# A nanobody on an RNase-regulator domain: can you predict each change?

The target is the regulator of ribonuclease activity B domain-containing protein from Alphaproteobacteria, possibly a single domain of it. The binder is a nanobody, a single antibody domain that grips with three loops, CDR1 to CDR3. Residues are numbered sequentially along each chain shown.

Target: MFGLFKKKSASPKNDGVRKALAAHGDDGTLVRHVIHFAYPLDDRDPGDKDAARAIVNDEIEVTYTETDDSPGIVFEHYREVASGGFDDLTNRLEDRLATIGWDYDGWECAVATGVQE

Starting nanobody: QVQLVESGGGPVEAGGSLRLSCAASGRIFRNEPFAWFRQAPGKEREFLSVLRWGSSEKSIADSVKGRFTMSRDPAKITVYLQMNGLKPEDTAVYYCAAAFGIRIPYLVDSSFYNDWGQGTQVTVSS

The two are predicted to dock like this:
């Protein structure tokens, strides 16, 4: 029955970012600055940012960027982006934020290479 | 996957203006960067401008600053390139592109973009 099980695949969005990094010699394994974005599903009803932050804080330690002029939250930390643990984190953020009517909008990062010039 | 279709190209006289459109479809993330590039015959693709879908954050190449302006219409899922003061050296195929979460300063490099439109030709006559 081994052919009936498959590992949970990485997020297609996360794979897309890693492919772009790889085009510049960055395999995602070095610690780098990572920024995450989340927004309420309905911009006209400014969502409960405290509730969204409580979900994020339960999963990871982050610094929040000031977003008083935006309905969303922006949070950042330093880590690698290649591991299954990273994909597990982004999946949990998406699932948990959805329970309160928020959309996890993904992440961006700096490019980091291990090769000295 | 984002699908991109450019339009609005064509012939124009020097000093003239054109407005290019890029209609996007598929799942659009607010943080997703969208960019305009162009490619003249025999040259590499040249970065022109990038913006994030859900914000006013944008960047524009020095070579076209003051003449070209990128914008978006959230209601129509469309990005635009307003081109003014066109010159014969602006003749090129213009491409719309979308990337995943790479920081904007790196997005001048076309290799960071995963989704590309087919392109629209702009021809500026002297």
């Amino acid at each position: 029955m081994f052919g009936l099980f498959k590992k949970k695949s990485a997020s297609p969005k996360n794979d897309g970012v890693r492919k772009a990094l790889a085009a510049h010699g960055d395999d995602g394994t070095l610690v780098r600055h990572v920024i995450h974005f989340a927004y309420p599903l309905d911009d006209r009803d400014p969502g409960d940012k405290d509730a969204a932050r409580a979900i994020v804080n339960d999963e990871i330690e982050v610094t929040y960027t000031e977003t008083d002029d935006s309905p969303g939250i922006v949070f950042e930390h330093y880590r690698e982006v290649a591991s299954g643990g990273f994909d597990d984190l982004t999946n949990r953020l998406e699932d948990r934020l959805a329970t309160i009517g928020w959309d996890y909008d993904g992440w961006e990062c700096a490019v980091a290479t291990g090769v000295q010039e | 996957q984002v699908q991109l279709v450019e339009s609005g190209g064509g012939p124009v006289e020097a000093g003239g203006s054109l407005r290019l459109s890029c209609a996007a479809s598929g799942r659009i993330f607010r943080n997703e960067p969208f960019a305009w590039f162009r490619q003249a015959p025999g040259k590499e693709r040249e970065f022109l401008s990038v913006l994030r879908w859900g914000s006013s954050e944008k960047s524009i190449a020095d070579s076209v600053k003051g003449r070209f302006t990128m914008s978006r219409d959230p209601a129509k899922i469309t990005v635009y390139l307003q081109m003014n003061g066109l010159k014969p050296e602006d003749t090129a195929v213009y491409y719309c592109a979308a990337a995943f979460g790479i920081r904007i300063p790196y997005l001048v490099d076309s290799s960071f973009y995963n989704d590309w439109g087919q392109g629209t030709q702009v021809t500026v006559s002297s």

Nothing here was tested at the bench: the structures are computed, and so is every effect on binding.

In its modelled pose, the starting design sits across a target helix (Lys13 to His24) and neighbouring strands (Phe37 to Pro40 and Tyr104 to Cys109). CDR1 lies near Lys13, Tyr39, Asp43 and Asp105. In CDR2, Arg52 forms a salt bridge with Glu108. CDR3 runs along the helix, with Phe100, Ile102 and Phe112 against it, while the Gly101 backbone hydrogen-bonds to the Cys109 backbone. This design is the first reference; any mutant predicted to beat it takes its place.

## 1. p.Asn114Gln

Asn114, late in CDR3, only grazes the target's Gly16. What's the verdict on p.Asn114Gln?

Favourable: binding is predicted to improve, and the mutant becomes the reference. Gln114 lightly touches Gly16, Val17 and Ala20. Glutamine keeps the amide but is longer, which probably explains the wider reach. Elsewhere, binder Asn31 gains hydrogen bonds to Tyr39 and Asp105.

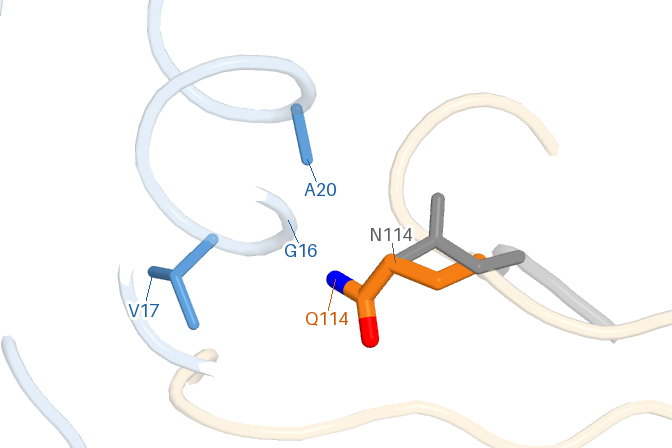
Close-up of p.Asn114Gln near target residues Gly16, Val17 and Ala20, with the old side chain gray, the new one orange and the target blue. Throughout, dashed lines are the polar contacts of just the one model drawn; the description keeps to bonds found in a majority of the models.

## 2. p.Arg27Asp, p.Gly101Asp and p.Tyr106Met

Arg27 in CDR1 forms salt bridges with the target's Glu94 and Asp103. In CDR3, Gly101 pairs backbone to backbone with Cys109, and Tyr106 rests on Ala110 and Val111 while hydrogen-bonding to the Val111 backbone. Is the mutant with all three changes a stronger binder?

No, it is predicted to be a much weaker one, and the reference stays. The model cannot place it reliably, so the new contacts are unknown. Asp27 would probably repel the acidic residues that Arg27 attracts, but the three effects cannot be separated.

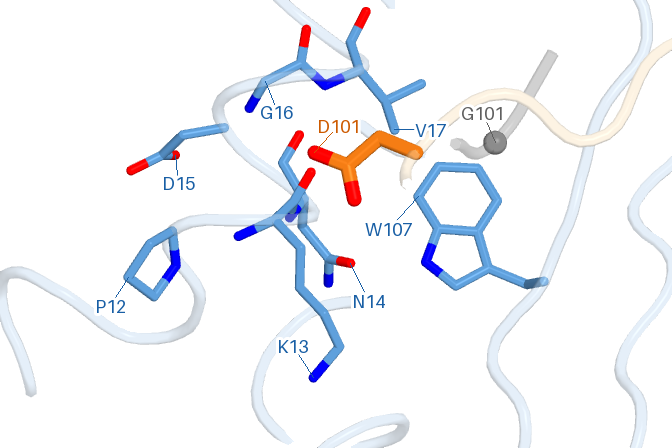
Close-up of p.Gly101Asp, laid onto the reference's pose, near target residues Lys13, Val17 and Trp107.

## 3. p.Phe29Pro, p.Arg30Lys and p.Ile102Phe

Phe29 in CDR1 lies against the target's Lys13 and Asp105. Arg30 touches Tyr39, forms a salt bridge with Asp43 and hydrogen-bonds to Asp105 through its backbone. Ile102 in CDR3 meets Leu21. Is binding to the target diminished in this mutant?

Yes, diminished, according to the model; the reference stays. Pro29 loses Lys13, and Lys30 loses the salt bridge with Asp43. Phe102 gains Val17 and Ala20, probably because its ring is larger, but the unchanged Arg103 loses its backbone pairing with Cys109. Which change costs most is unresolved.

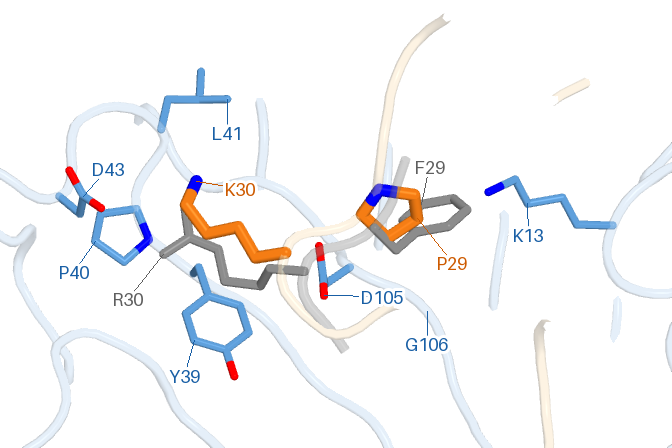
Close-up of p.Arg30Lys and p.Phe29Pro near target residues Lys13, Tyr39, Asp43 and Asp105.

## 4. p.Phe100Tyr, p.Gly101Phe and p.Ser111Gly

All three positions are in CDR3. Phe100 touches the target's Lys13, Val17, Gly106 and Trp107; Gly101 pairs with the Cys109 backbone; Ser111 hydrogen-bonds to His24. If these changes went into the binder, would the complex with the target be more or less stable?

Less stable, by prediction, so the reference stays. Tyr100 moves to Gly16, Val17 and Ala20, and Phe101 covers Lys13, Asp105, Gly106, Trp107 and Glu108. Yet the Gly101 pairing is gone, and Gly111 has no side chain to replace serine's hydrogen bond. More surface contact evidently does not guarantee better predicted binding.

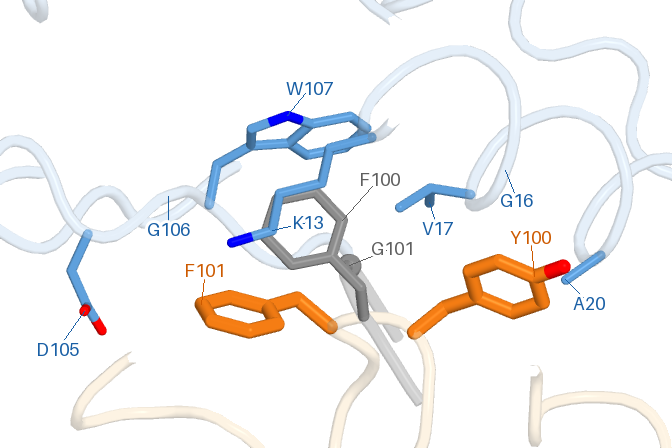
Close-up of p.Gly101Phe and p.Phe100Tyr near target residues Lys13, Val17, Ala20 and Trp107.

## 5. p.Phe29Asn, p.Ile102Phe and p.Arg103Ser

Phe29 touches the target's Lys13 and Asp105, and Ile102 touches Leu21. Arg103 in CDR3 is busy: a salt bridge with Glu108, hydrogen bonds to His33, backbone pairing with Cys109, and contacts with Ile35 and Ala110. Are these changes likely to make the binder stickier toward the target?

Yes, likely stickier, the model says, and all three are carried forward. Asn29 hydrogen-bonds to Lys13 and to the Asp105 backbone, a plausible benefit of a polar side chain there. Phe102 spreads over Val17, Ala20 and Leu21, as in mutant 3. Ser103 merely brushes Glu108, so the gain comes despite many lost contacts. No single change earns the credit.

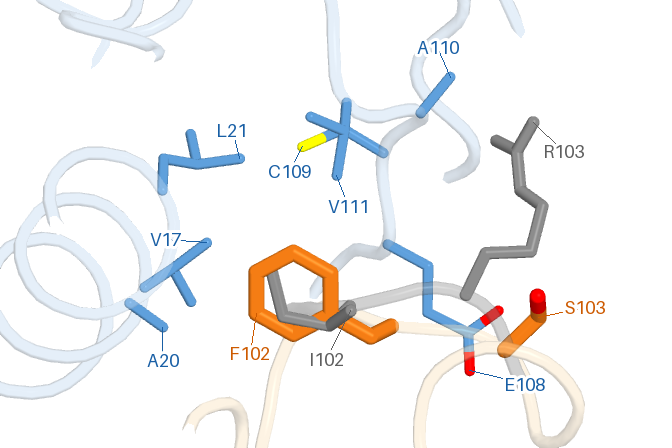
Close-up of p.Arg103Ser and p.Ile102Phe near target residues Val17, Ala20, Leu21 and Glu108.

## 6. p.Arg30Lys, p.Phe100Val and p.Asp109Thr

Arg30 touches the target's Tyr39, bridges to Asp43 and hydrogen-bonds to Asp105 through its backbone. Phe100 meets Lys13 and Val17, while Asp109 in CDR3 has only a slight contact with His24. What's the verdict on these changes together?

Favourable: stronger binding is predicted, and the mutant becomes the reference. Lys30 keeps all of arginine's contacts, probably because it keeps the positive charge. Val100 retains Lys13 but loses Val17, and Thr109 touches His24 as faintly as before. The contacts do not show where the improvement comes from.

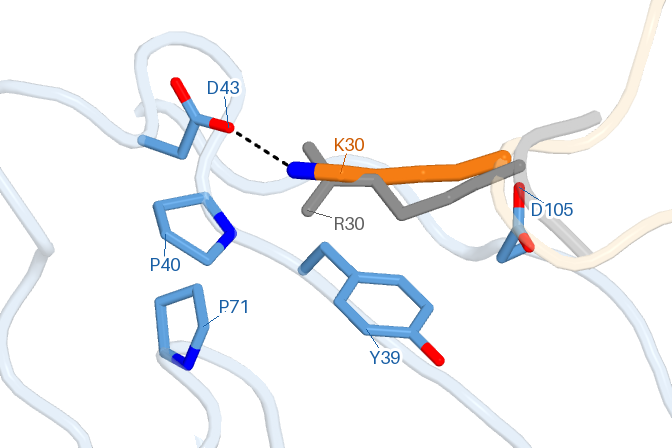
Close-up of p.Arg30Lys near target residues Tyr39, Asp43 and Asp105.

## 7. p.Lys30Asn, p.Ser103Asn and p.Ser111Asn

Lys30 touches the target's Tyr39, bridges to Asp43 and bonds to Asp105 through its backbone. Ser103 skims Glu108, and Ser111 hydrogen-bonds to His24. Is this mutant a stronger binder?

No, a much weaker one is predicted, and the reference stays. Asn30 keeps Tyr39 and the backbone bond, but, being neutral, cannot bridge to Asp43. Asn103 gains Glu108 and Cys109, whereas Asn111 loses the hydrogen bond to His24. The whole pose also shifts, and Arg27 loses Lys13 and Glu94, so the damage cannot be pinned on one change.

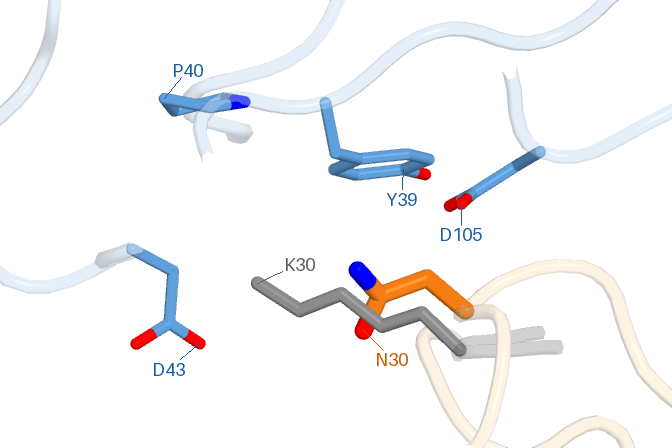
Close-up of p.Lys30Asn near target residues Tyr39, Asp43 and Asp105.

## 8. p.Asn29Arg

Asn29 touches the target's Lys13 and Asp105 and hydrogen-bonds to the Asp105 backbone. Is binding to the target diminished in the p.Asn29Arg mutant?

Yes, it is predicted to be diminished, and the reference keeps Asn29. Arg29 still touches both residues but loses the hydrogen bond, and Arg27 loses its contacts with Lys13. Repulsion between Arg29 and the target's like-charged Lys13 is a likely reason.

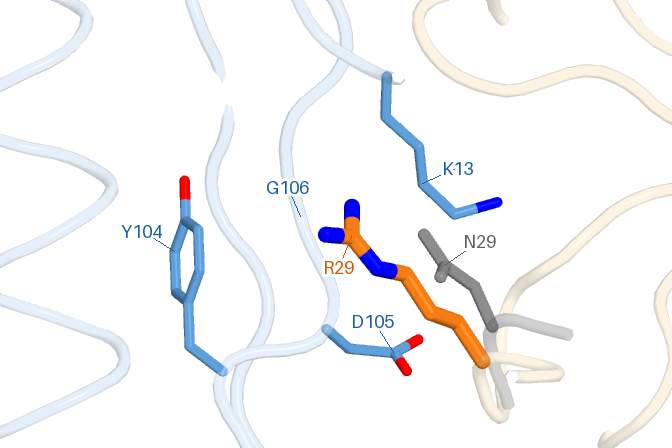
Close-up of p.Asn29Arg near target residues Lys13, Tyr104 and Asp105.

## 9. p.Phe112Asn

Phe112, in CDR3, lies against the target's His24 and Val111. If p.Phe112Asn went into the binder, would the complex with the target be more or less stable?

Far less stable, in the model's estimate; the reference stays. No trustworthy placement emerges, so no new contacts can be described. Asparagine is smaller and polar, and probably a poor substitute for an aromatic ring beside Val111. As the only change, it accounts for the whole predicted loss.

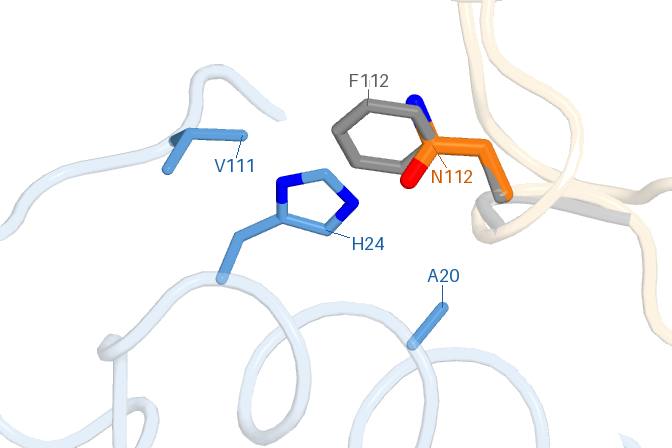
Close-up of p.Phe112Asn, laid onto the reference's pose, near target residues Ala20, His24 and Val111.

## 10. p.Pro33Ala

Pro33 is in CDR1 but has no lasting contact with the target. Is p.Pro33Ala likely to make the binder stickier toward the target?

Yes, likely stickier, by prediction, and Ala33 enters the reference. It makes no lasting contact either, so the contacts do not explain the gain. Proline restricts the backbone more than alanine does, so an indirect effect on the loop is possible.

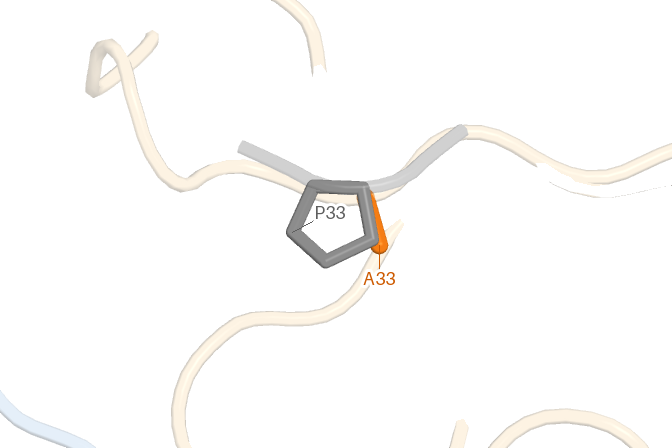
Close-up of p.Pro33Ala, with no target residue close enough to be drawn.

## 11. p.Lys30Leu, p.Asn31Gln and p.Gly101Asp

Lys30 bridges to the target's Asp43 and also meets Tyr39 and Asp105. Its neighbour Asn31 touches Phe37 and bonds to Asp105 through its backbone. Gly101 pairs with the Cys109 backbone. What's the verdict on this trio?

Unfavourable, with much weaker binding predicted; the reference stays. The model finds no dependable pose. Leu30 has no charge to offer Asp43, which probably hurts, but the shares of the other two changes are unknown.

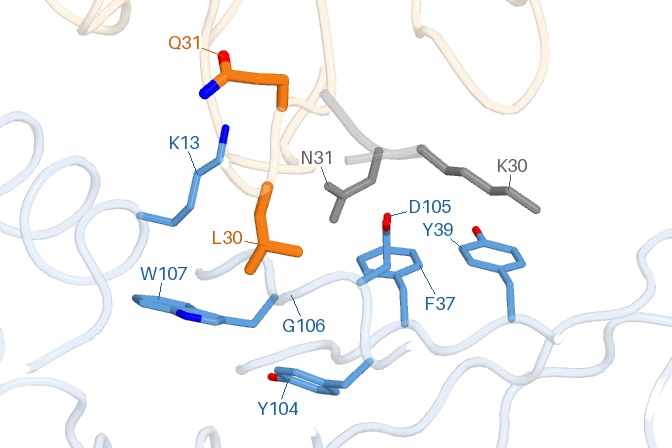
Close-up of p.Lys30Leu and p.Asn31Gln, laid onto the reference's pose, near target residues Phe37, Tyr39 and Asp105.

## 12. p.Arg52Asp, p.Gly101Asn and p.Tyr106Phe

Arg52 in CDR2 forms a salt bridge with the target's Glu108. Gly101 pairs with the Cys109 backbone, and Tyr106 touches Ala110 and Val111 and hydrogen-bonds to the Val111 backbone. Is this mutant a stronger binder?

No, the prediction is much weaker binding, and the reference stays. Again the placement is too uncertain to read contacts from. Asp52 would probably repel Glu108, though the other changes may matter as much.

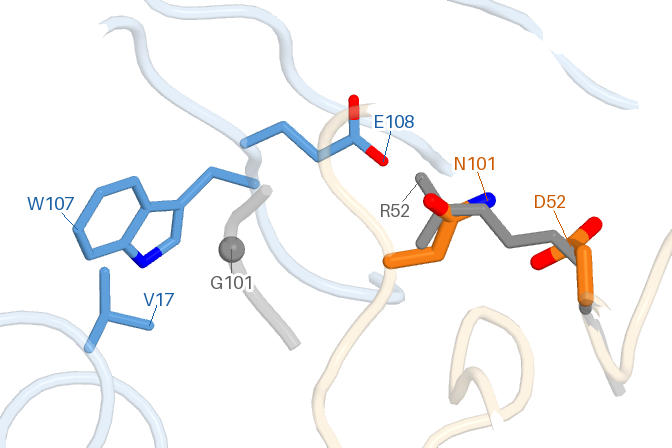
Close-up of p.Gly101Asn and p.Arg52Asp, laid onto the reference's pose, near target residues Val17, Trp107 and Glu108.

## 13. p.Asn31Ser, p.Phe102Trp and p.Tyr106His

Asn31 touches the target's Phe37 and bonds to Asp105 through its backbone. Phe102 covers Val17, Ala20 and Leu21, and Tyr106 engages Ala110 and Val111. Is binding to the target diminished in this mutant?

Yes, greatly, the model predicts, and the reference stays. The pose is unreliable. Tryptophan is bulkier than phenylalanine and may not fit the same patch, but nothing here isolates its effect.

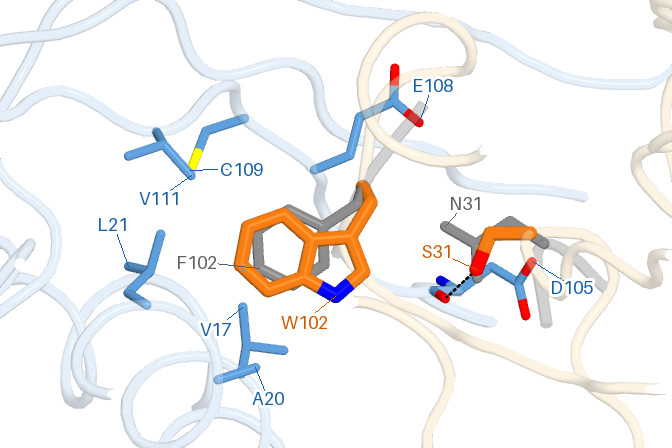
Close-up of p.Phe102Trp and p.Asn31Ser near target residues Val17, Ala20, Leu21 and Asp105.

## 14. p.Lys30Asn, p.Asn31Tyr and p.Phe112Asn

Lys30 bridges to the target's Asp43, Asn31 touches Phe37 and Asp105, and Phe112 lies against His24 and Val111. If these changes went into the binder, would the complex with the target be more or less stable?

Far less stable, by prediction; the reference stays. The model has no settled pose to offer. Losing the Phe112 ring is probably enough by itself, since mutant 9 carried only that change and fared as badly. The other two effects remain hidden.

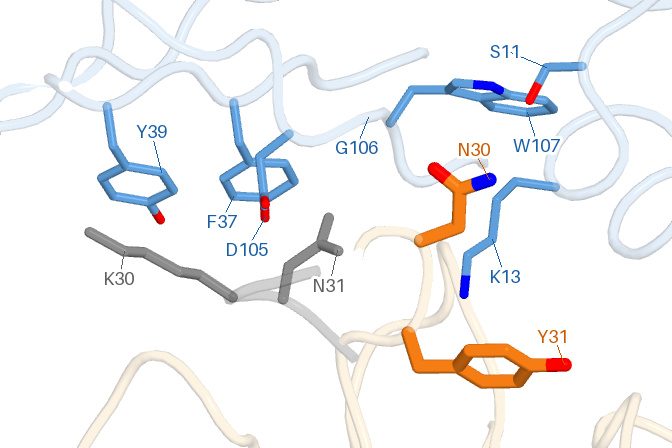
Close-up of p.Lys30Asn and p.Asn31Tyr, laid onto the reference's pose, near target residues Phe37, Tyr39 and Asp105.

## 15. p.Gly101Ala

Gly101 pairs backbone to backbone with the target's Cys109. Is p.Gly101Ala likely to make the binder stickier toward the target?

No, likely less sticky, in the model's view, and glycine stays. Ala101 keeps the pairing and even adds contacts with Val17 and Trp107, but Arg27 loses Lys13. Perhaps there is little room here for any side chain, even a methyl group.

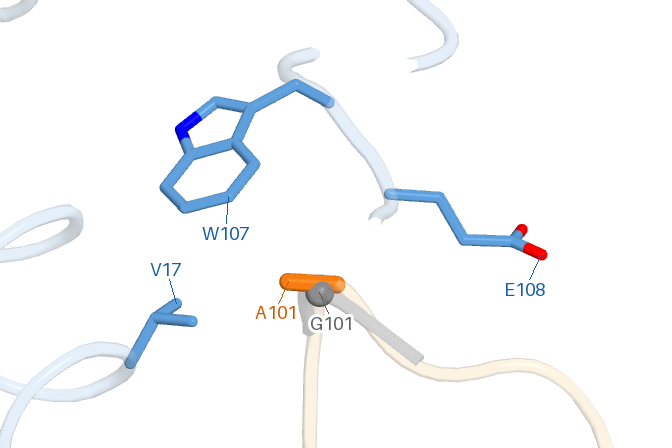
Close-up of p.Gly101Ala near target residues Val17, Trp107 and Glu108.

## 16. p.Arg27Asn

Arg27 touches the target's Lys13, hydrogen-bonds to it through its backbone, and forms a salt bridge with Glu94. What's the verdict on p.Arg27Asn?

Neutral: binding is predicted to be unchanged, and the reference keeps Arg27. Asn27 retains both Lys13 contacts and, being uncharged, loses only the salt bridge, which therefore seems to add little.

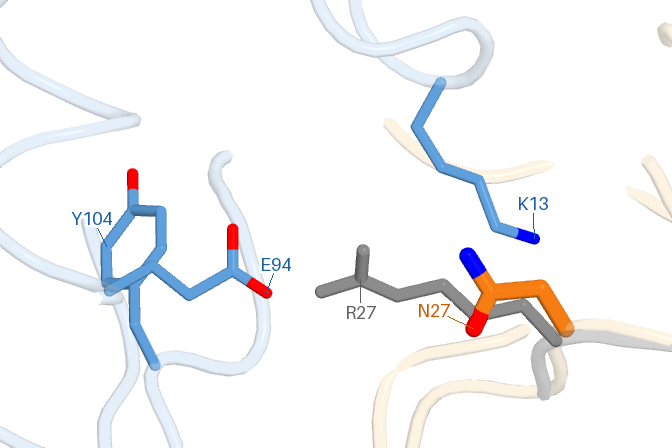
Close-up of p.Arg27Asn near target residues Lys13, Glu94 and Tyr104.

## 17. p.Ser111Thr

Ser111 hydrogen-bonds to the target's His24. Is the p.Ser111Thr mutant a stronger binder?

No, it is predicted to bind about as well, and the reference keeps serine. Thr111 preserves the hydrogen bond and also rests against His24. Both side chains carry a hydroxyl, which probably explains the similarity.

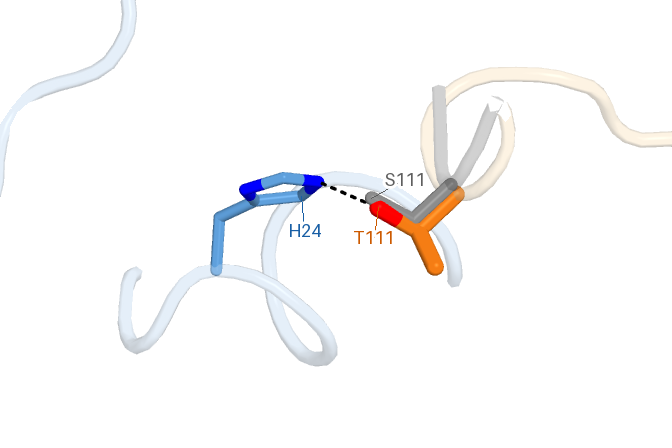
Close-up of p.Ser111Thr near target residue His24.

## The best design

The overall best is the reference set by mutant 10, predicted to bind far better than the start. It carries p.Phe29Asn, p.Arg30Lys, p.Pro33Ala, p.Phe100Val, p.Ile102Phe, p.Arg103Ser, p.Asp109Thr and p.Asn114Gln.

Final nanobody: QVQLVESGGGPVEAGGSLRLSCAASGRINKNEAFAWFRQAPGKEREFLSVLRWGSSEKSIADSVKGRFTMSRDPAKITVYLQMNGLKPEDTAVYYCAAAVGFSIPYLVTSSFYQDWGQGTQVTVSS

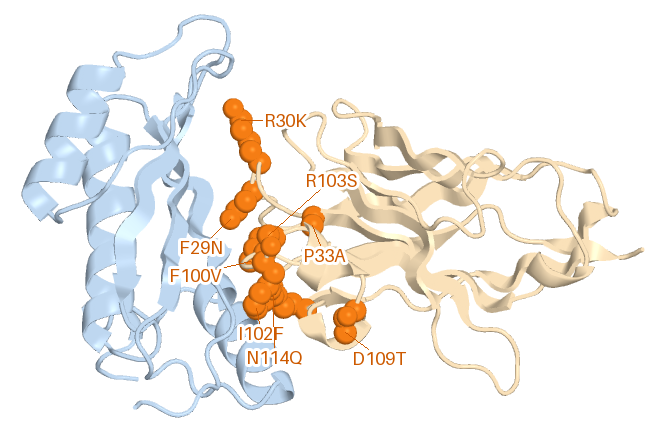
The whole final complex, with the target pale blue, the binder pale orange and the side chains that differ from the start shown as orange spheres.

## What this target wants from a binder

The predictions favor an aromatic anchor at 112, beside the target's His24 and Val111; replacing it with asparagine is ruinous even alone. Phenylalanine at 102 suits the helix patch of Val17, Ala20 and Leu21, though it was never tried alone. Position 101 wants glycine: alanine alone weakens predicted binding, and larger residues appear only in weaker mutants.

In CDR1, position 30 favors a positive charge facing Asp43, and both lysine and arginine serve. Position 29 suits asparagine; arginine there, near Lys13, is best avoided. Position 27 tolerates arginine or asparagine, while aspartate appears only in a failed combination.

Serine or threonine works at 111, opposite His24, and glutamine beats asparagine at 114. Alanine beats proline at 33 for reasons the contacts do not show. Keeping Asn31, Arg52 and Tyr106 is prudent, but their replacements were only tried in groups, so their individual importance is unproven.

The broader lesson is to match charge, keep the aromatic anchors and leave the tight backbone pairing alone. Counting contacts is not enough: some mutants gain them and are still predicted to bind worse.